Designing a nanobody against a TfoX/Sxy family protein

The target is a TfoX/Sxy family DNA transformation protein from Bacteroidota, possibly just one domain of it: MNTLSNIKNIGPKTVQMLHDIGISSLEDLLQADYREIKKRLIARGIRPHLNMFYAIEMGLQNRTWHSITEQEKREIQHILGMAE

The starting binder is a 126-residue nanobody: QVQLQESGGGLVAAGGSLRLSCAASGNTFGIALMGWYRQAPGKERELVASITVFGLAKYADSVKGRFTISRDNAKNTVYLAMASLKPEDTAVYYCAAQEAGRPTNILEGPKGDAYWGQGTQVTVSS

A model of the two together, with the target as the first chain:
Amino acid sequence: MNTLSNIKNIGPKTVQMLHDIGISSLEDLLQADYREIKKRLIARGIRPHLNMFYAIEMGLQNRTWHSITEQEKREIQHILGMAE
Amino acid sequence: QVQLQESGGGLVAAGGSLRLSCAASGNTFGIALMGWYRQAPGKERELVASITVFGLAKYADSVKGRFTISRDNAKNTVYLAMASLKPEDTAVYYCAAQEAGRPTNILEGPKGDAYWGQGTQVTVSS
Repeated sequence: MNTLSNIKNIGPKTVQMLHDIGISSLEDLLQADYREIKKRLIARGIRPHLNMFYAIEMGLQNRTWHSITEQEKREIQHILGMAE
Repeated sequence: QVQLQESGGGLVAAGGSLRLSCAASGNTFGIALMGWYRQAPGKERELVASITVFGLAKYADSVKGRFTISRDNAKNTVYLAMASLKPEDTAVYYCAAQEAGRPTNILEGPKGDAYWGQGTQVTVSS
């Protein structure tokens, strides 16, 4: 596993899921926005889960996913048009 | 190697506005977090605002509601719109950028593996 698996919170299952939607590198991840990732998951019949997006965002910041604040969650939910 | 260039600083009256810009150049692939720090005379450098590539923004309490961070990913440029400026906002403002997943990030303070600009002076007169 390449640079994606070196990112905190991004384990083998998440790497495979990102790969299945065409995100196989850190470059691909940084160029995709959360709305595009959500769209690709839906197109493959996978229900998007907020916890995955929280984990990715925290990982890109080198933070464990538990460290996400309620305010940060609300901002991601707003970006995605999703509620818990 | 990444270079950061700030612009937009200057002298402004209290209650006024400024907009800072910071462009990243060089090997900018992999930059995930950008932000602004400031350092007033005799004080430690403090986080003002940060923004992720996906648009998640964070602000110091002292600037919430007055400052807005934004980002243009295609240009690798981060902006700080400062409104309702106060004399206590007087400081050198530094742009910072960090690669995704580094062991330390700019949210942990001015040390670590971040790239830093030279700084731009903002002076707010009473």

The site is largely helical. It offers the target's hydrophobic Ile7, Leu26, Leu30, Leu60 and Ile76, the aromatic Tyr34, the acidic Glu27, Glu57, Glu72 and Glu75, and a polar stretch of Gln61, Asn62 and Arg63. At the start, the binder's CDR1 meets target Glu27, CDR2 lies around target Glu57, and CDR3 runs from target Leu26 to Asn62.

Every structure and binding effect here comes from computation, not from experiment. Residues are numbered sequentially along each chain, without an antibody numbering scheme. Substitutions are always in the binder, and each design is built on and compared with the current lead, initially the starting nanobody.

1. With A100L in CDR3, predicted binding is far weaker. The binder's Ala100 rests against target Leu26 and Leu30, but with leucine there the complex has no reliable placement. The patch is hydrophobic, so the likely difficulty is room for a long, branched side chain.

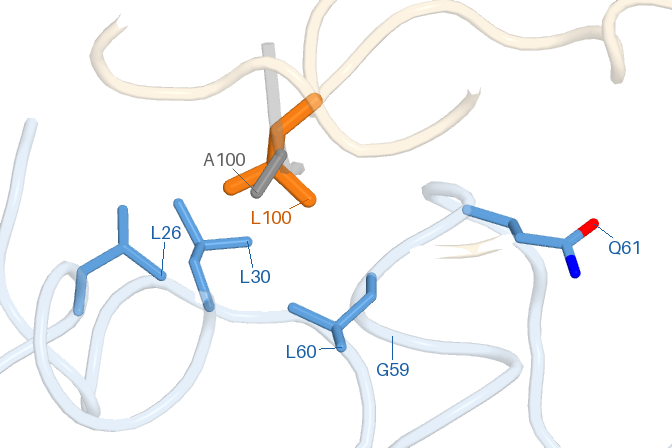
A100L beside target Leu26, Leu30 and Leu60, with the old side chain gray, the new one orange and the target's residues blue. Only one of the repeated predictions is pictured each time, with dashes for its possible hydrogen bonds; some don't hold up in repeat predictions, and the text doesn't count them.

2. I31P+T52F, in CDR1 and CDR2, is predicted to bind far worse. The binder's Ile31 only grazes target Leu30, while its Thr52 hydrogen-bonds to target Glu57 and leans on Gln61. No dependable pose emerges. Phenylalanine trades a hydroxyl for a bulky ring, and proline constrains the backbone, so either could be responsible.

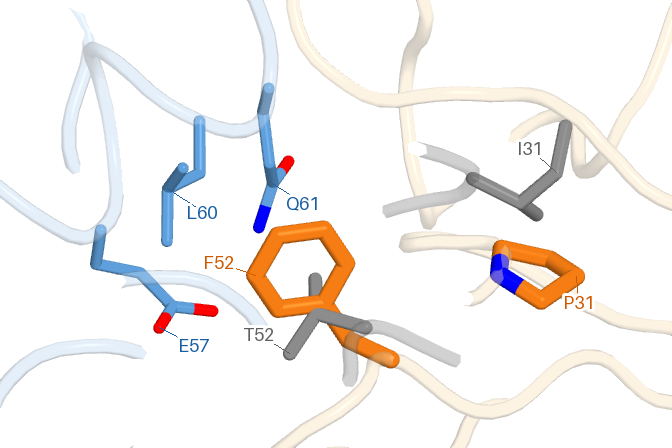
T52F and I31P, with target Glu57, Leu60 and Gln61.

3. For L56P+P103F, in CDR2 and CDR3, predicted affinity falls sharply. In the lead, binder Leu56 lies against target Glu57, Glu72 and Glu75, and the backbone of binder Pro103 bonds to target Asn62. The new arrangement is uncertain. Moving a proline into one loop and out of another may reshape both.

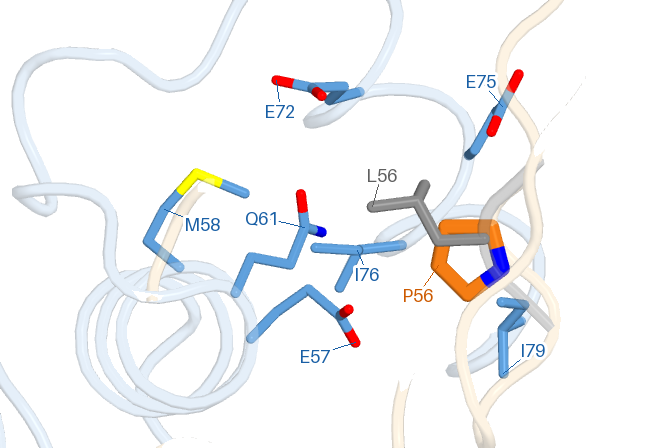
L56P laid onto the earlier design's pose, near target Glu57, Glu72, Glu75 and Ile76.

4. I31M+G101Y, in CDR1 and CDR3, badly underperforms in silico. Binder Ile31 is marginal to the interface, whereas Gly101 makes a backbone-to-backbone hydrogen bond with target Leu60. The variant has no trustworthy pose. Tyrosine may be awkward so close to the target, but the methionine could also be at fault.

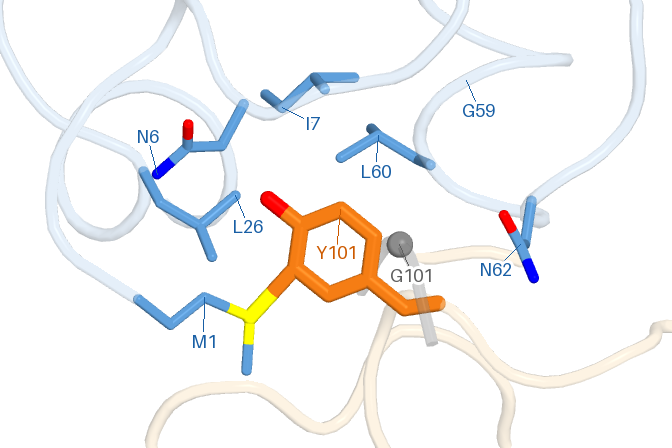
G101Y among target Asn6, Ile7, Leu26, Leu60 and Asn62.

5. With G30L+L56I, in CDR1 and CDR2, predicted binding is stronger. Binder Gly30 hardly reaches target Leu30, but the new leucine settles against target Leu26. Binder Ile56 keeps target Glu57 and Glu75 and exchanges Glu72 for the hydrophobic Ile76. Elsewhere, binder Phe54 picks up target Ala32, while Gly101 loses its bond to target Leu60. Better nonpolar contact plausibly explains the gain, though the credit cannot be divided. This design becomes the current lead.

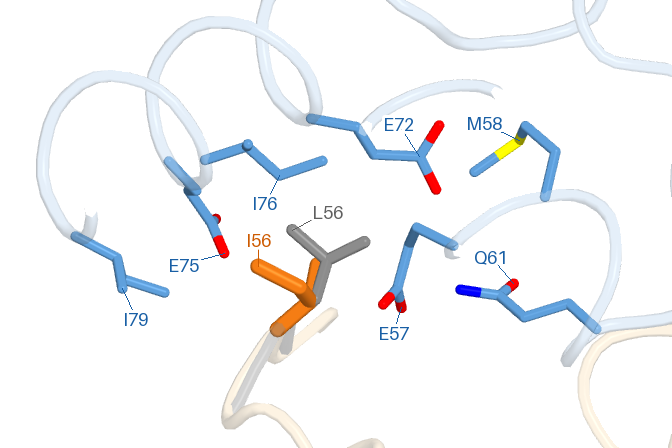
L56I beside target Glu57, Glu72, Glu75 and Ile76.

6. G101L+R102S, both in CDR3, leaves predicted affinity about the same. Binder Gly101 now only brushes target Ile7 and Leu60, and leucine reaches target Asn6, Ile7 and Leu26. Binder Ser102 keeps arginine's bond to target Asn62, which makes sense for a bond made by the backbone. The added contact brings no net benefit, and the lead stands.

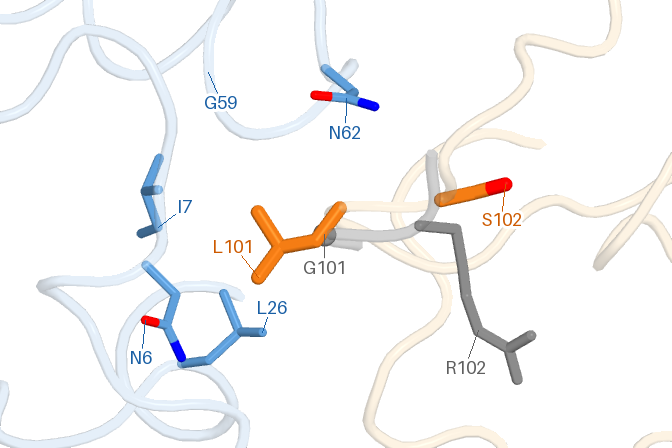
G101L and R102S, with target Asn6, Ile7, Leu26 and Asn62.

7. With E108L in CDR3, predicted binding is essentially unchanged. Neither glutamate nor leucine has lasting contact with the target, although binder Ile56 regains target Glu72. Charge at this position seems to matter little, and the substitution is not kept.

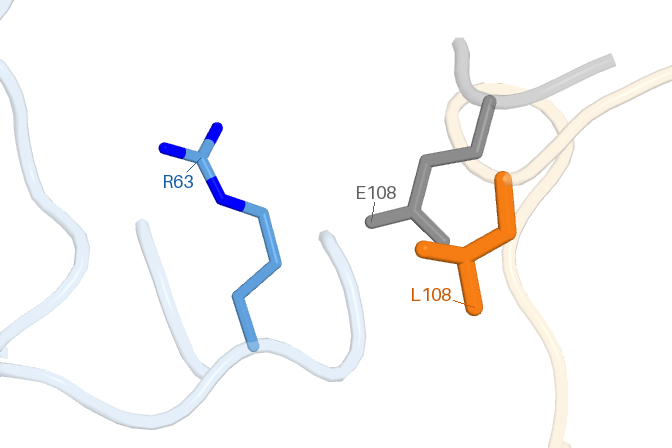
E108L, with target Arg63.

8. I56Y+N105H, in CDR2 and CDR3, is predicted to bind much worse. Binder Ile56 sits against target Glu57, Glu75 and Ile76, while Asn105 has no persistent contact in this lead. The variant cannot be placed reliably. A tyrosine too large for the isoleucine's niche is the natural suspect, but it is not tested alone.

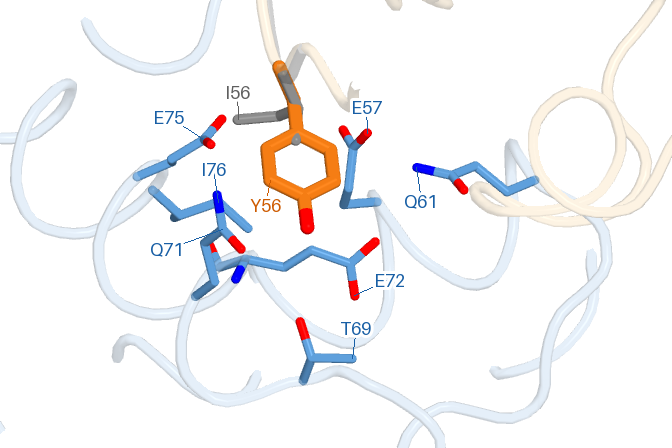
I56Y laid onto the earlier design's pose, near target Glu57, Glu72, Glu75 and Ile76.

9. With I56A alone in CDR2, predicted affinity is far lower, and again no clear pose emerges. Alanine removes most of the side chain that touches target Glu57, Glu75 and Ile76. We can infer that this spot needs hydrocarbon bulk despite the surrounding acids, since glutamates have nonpolar stems that can cradle it.

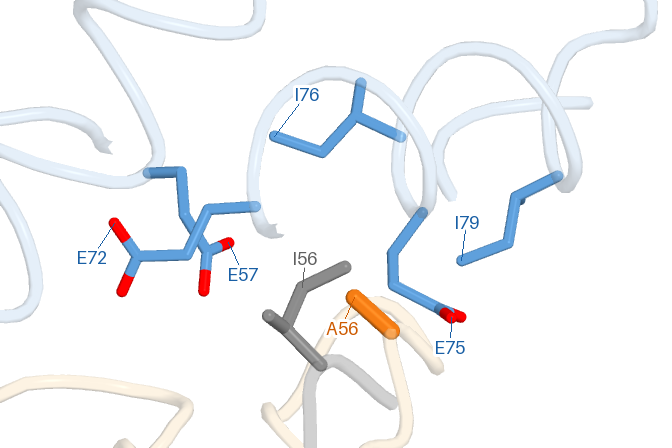
I56A beside target Glu57, Glu75 and Ile76.

10. For A100T+E108L, both in CDR3, predicted binding is much weaker. Binder Ala100 contacts target Leu26 and Leu30, position 108 stands clear, and the variant's pose is unresolved. Because E108L alone is neutral on this same lead, threonine is the probable cause. Its hydroxyl and early branch may suit this oily patch poorly.

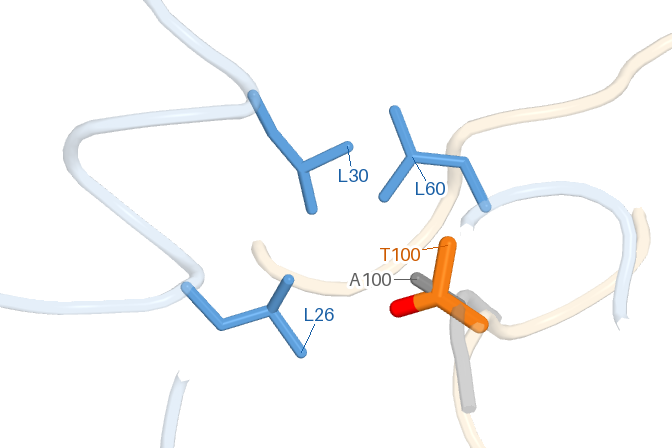
A100T laid onto the earlier design's pose, near target Leu26, Leu30 and Leu60.

11. T52R+P103L, in CDR2 and CDR3, underperforms in silico by a wide margin. Binder Thr52 bonds to target Glu57 and touches Gln61, while Pro103 only skims target Asn62. No convincing complex results. Arginine complements glutamate in charge but may be too long here, and losing the proline could also loosen CDR3.

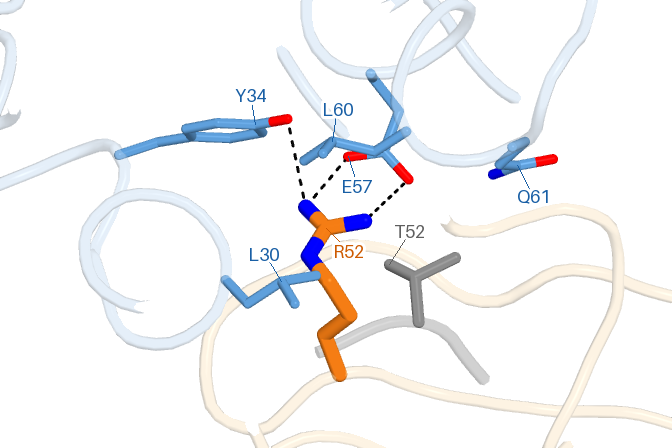
T52R near target Tyr34, Glu57, Leu60 and Gln61.

12. With F54N+A100P, in CDR2 and CDR3, predicted affinity rises. Binder Phe54 lies across target Leu29, Ala32, Asp33, Tyr34 and Leu60. Asparagine covers less surface but hydrogen-bonds to target Tyr34 and Glu57. Binder Pro100 touches target Ile7, Leu26 and Leu60, where alanine touches Leu26 and Leu30. Its compact, nonpolar ring may fit where leucine and threonine apparently do not, and may stiffen the loop. The backbones of binder Glu99 and Gly101 gain bonds to target Asn62, and binder Ile56 recovers target Glu72, though binder Leu30 leaves target Leu26. Both substitutions enter the current lead, with their separate shares unknown.

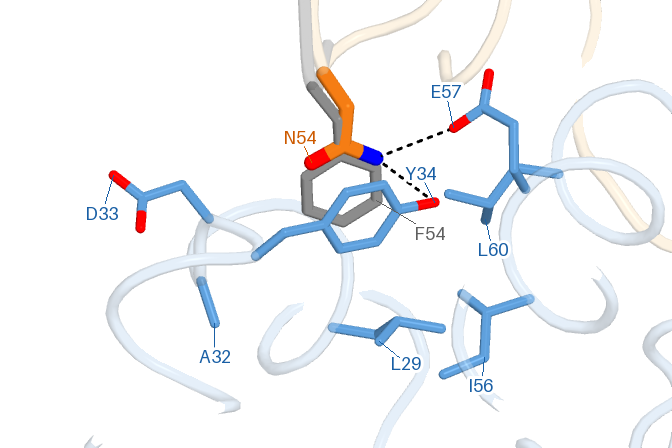
F54N among target Leu29, Ala32, Asp33, Tyr34, Glu57 and Leu60.

13. N54Y in CDR2 is predicted to bind far worse. Tyrosine bonds to the backbone of target Leu29 and spreads over Ala32, Asp33, Tyr34 and Leu60, but gives up asparagine's hydrogen bonds to target Tyr34 and Glu57. This single substitution suggests that those bonds are worth more than broad aromatic contact.

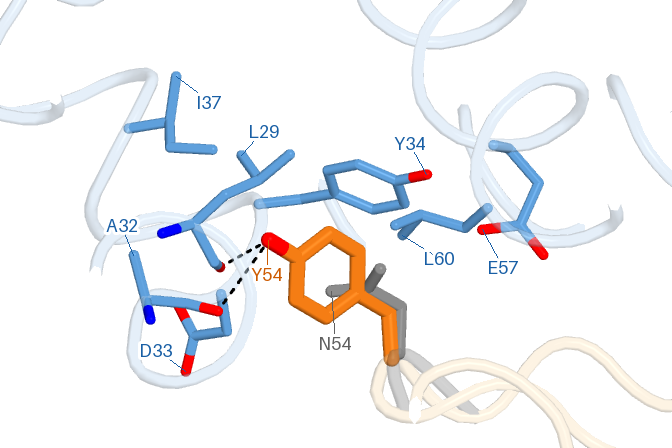
N54Y with target Leu29, Ala32, Asp33, Tyr34, Glu57 and Leu60.

14. With F29L+V53E, in CDR1 and CDR2, predicted affinity drops steeply. In the lead, binder Phe29 rests on target Glu27 and binder Val53 on target Leu30. The variant finds no settled position. Putting a carboxylate against a leucine is probably costly, although the pair does not isolate that effect.

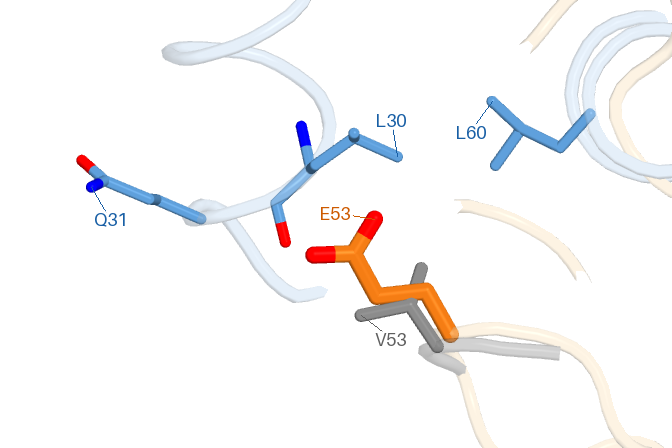
V53E laid onto the earlier design's pose, near target Leu30, Gln31 and Leu60.

15. T52S in CDR2 outperforms the current lead in silico. Serine keeps the hydrogen bond to target Glu57 and the contact with Gln61, while pressing less on Glu57. Binder Pro100 also gains target Leu30. Dropping a methyl group may let the binder seat more comfortably, consistent with the poor predictions for pairs containing phenylalanine or arginine here. This design takes over as the current lead.

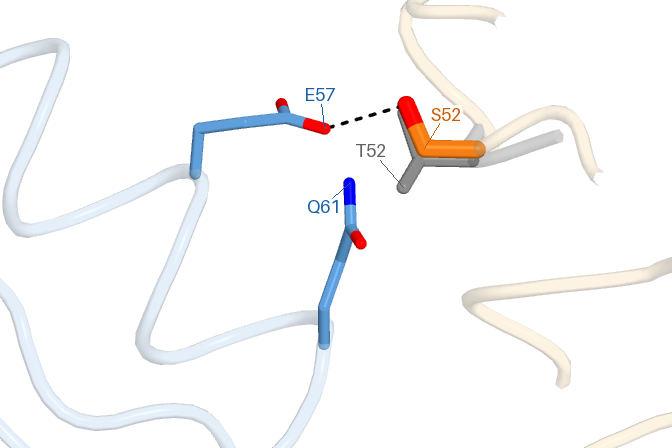
T52S beside target Glu57 and Gln61.

16. For L33V+N105G, in CDR1 and CDR3, predicted binding is weaker. Binder position 33 still touches target Gln61. Binder Asn105 lies against target Arg63 in this lead, whereas glycine only grazes target Asn62. A backbone bond to that residue passes from binder Thr104 to Pro103, and Pro100 loses target Leu60. A looser CDR3 could explain this, though valine may contribute.

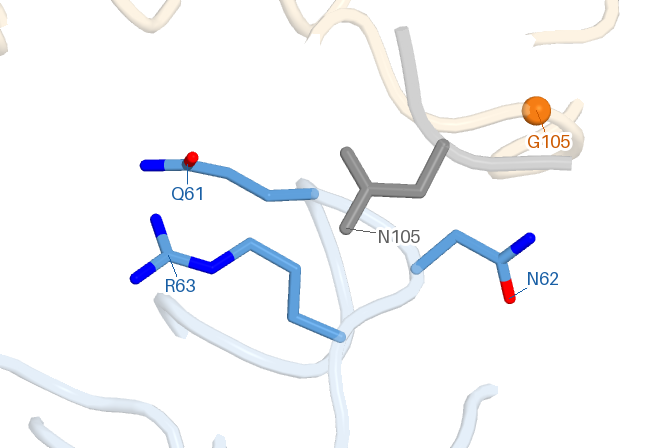
N105G near target Gln61, Asn62 and Arg63.

17. With L33I+V53I, in CDR1 and CDR2, predicted affinity is much lower. Binder Ile33 retains target Gln61, and Ile53 makes fuller contact with target Leu30, which valine now scarcely reaches. These contacts do not explain the loss.

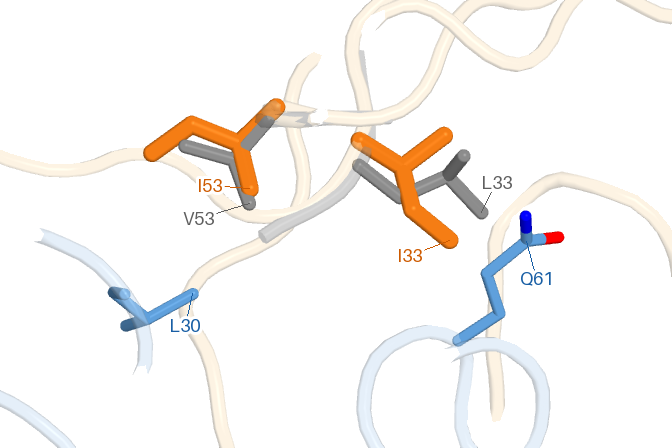
V53I and L33I, with target Leu30 and Gln61.

18. F29S+I106N, in CDR1 and CDR3, is predicted to bind about as well as the current lead. Binder Ser29 keeps phenylalanine's contact with target Glu27 and adds a hydrogen bond, while position 106 stays clear of the target. Binder Leu30 also reaches target Glu27. However, binder Pro100 loses target Leu30, and binder Arg102 and Thr104 lose their bonds to target Asn62. Gains and losses may cancel, and neither substitution is kept.

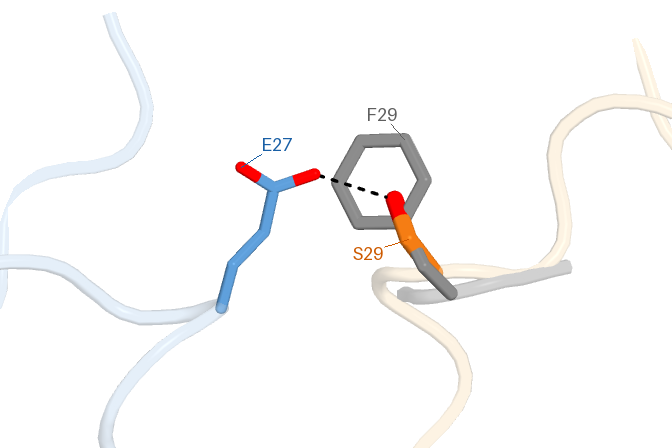
F29S beside target Glu27.

19. With F29S+G101L, in CDR1 and CDR3, predicted affinity holds roughly level. Binder Ser29 touches target Glu27, this time without a hydrogen bond. Binder Leu101 exchanges glycine's backbone bond to target Asn62 for contact with Asn6, Ile7 and Leu26. Again binder Leu30 gains target Glu27, and Pro100 loses target Leu30. Both positions seem to tolerate these changes without benefit, so the lead stands.

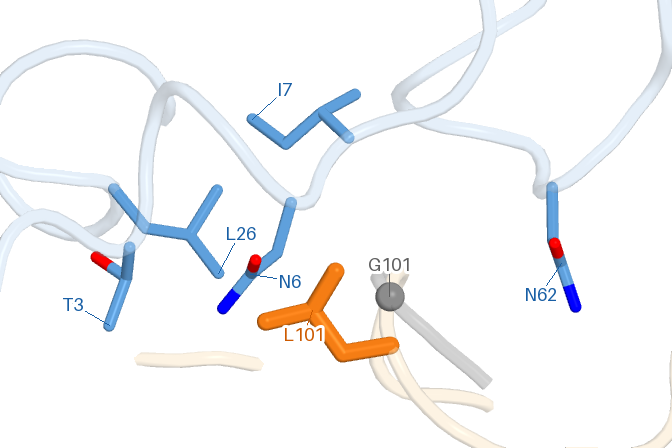
G101L among target Asn6, Ile7, Leu26 and Asn62.

The best overall is design 15, carrying G30L+T52S+F54N+L56I+A100P. It is predicted to bind far better than the starting nanobody, with a confidently modelled interface.

Its sequence is: QVQLQESGGGLVAAGGSLRLSCAASGNTFLIALMGWYRQAPGKERELVASISVNGIAKYADSVKGRFTISRDNAKNTVYLAMASLKPEDTAVYYCAAQEPGRPTNILEGPKGDAYWGQGTQVTVSS

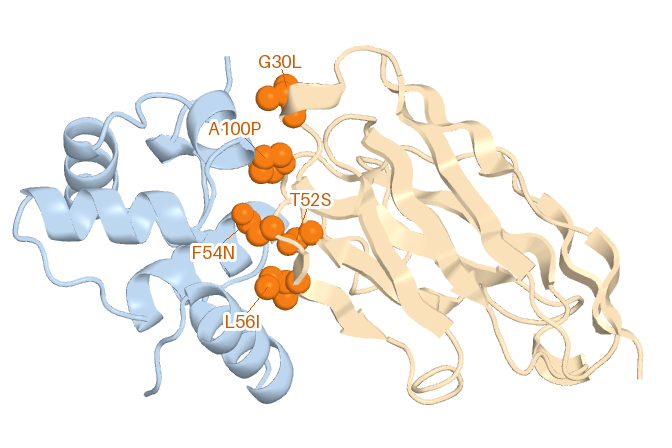
The whole final complex, with the target pale blue, the binder pale orange and the side chains that differ from the start as orange spheres.

So what does this target want? In CDR2, the predictions favor small hydrogen-bonding side chains: serine at binder position 52 for target Glu57, and asparagine at 54 for target Tyr34 and Glu57. At binder position 56 they favor a medium aliphatic residue such as isoleucine, between the target's glutamates and Ile76. In CDR3, they favor a compact, nonpolar residue at 100, with proline meeting target Ile7, Leu26, Leu30 and Leu60. The surrounding binder backbone bonds to target Asn62, while binder Asn105 and Leu107 rest against target Arg63.

The predictions argue against tyrosine at binder position 54, alanine at 56, and leucine or probably threonine at 100. With less certainty, because the substitutions come in pairs, they disfavor bulk at 52, proline or tyrosine at 56, and replacing Ile31, Leu33, Val53, Pro103 or Asn105. Binder positions 29, 102, 106 and 108 look more forgiving, and 101 accepts leucine, but extra contact alone does not ensure stronger predicted binding.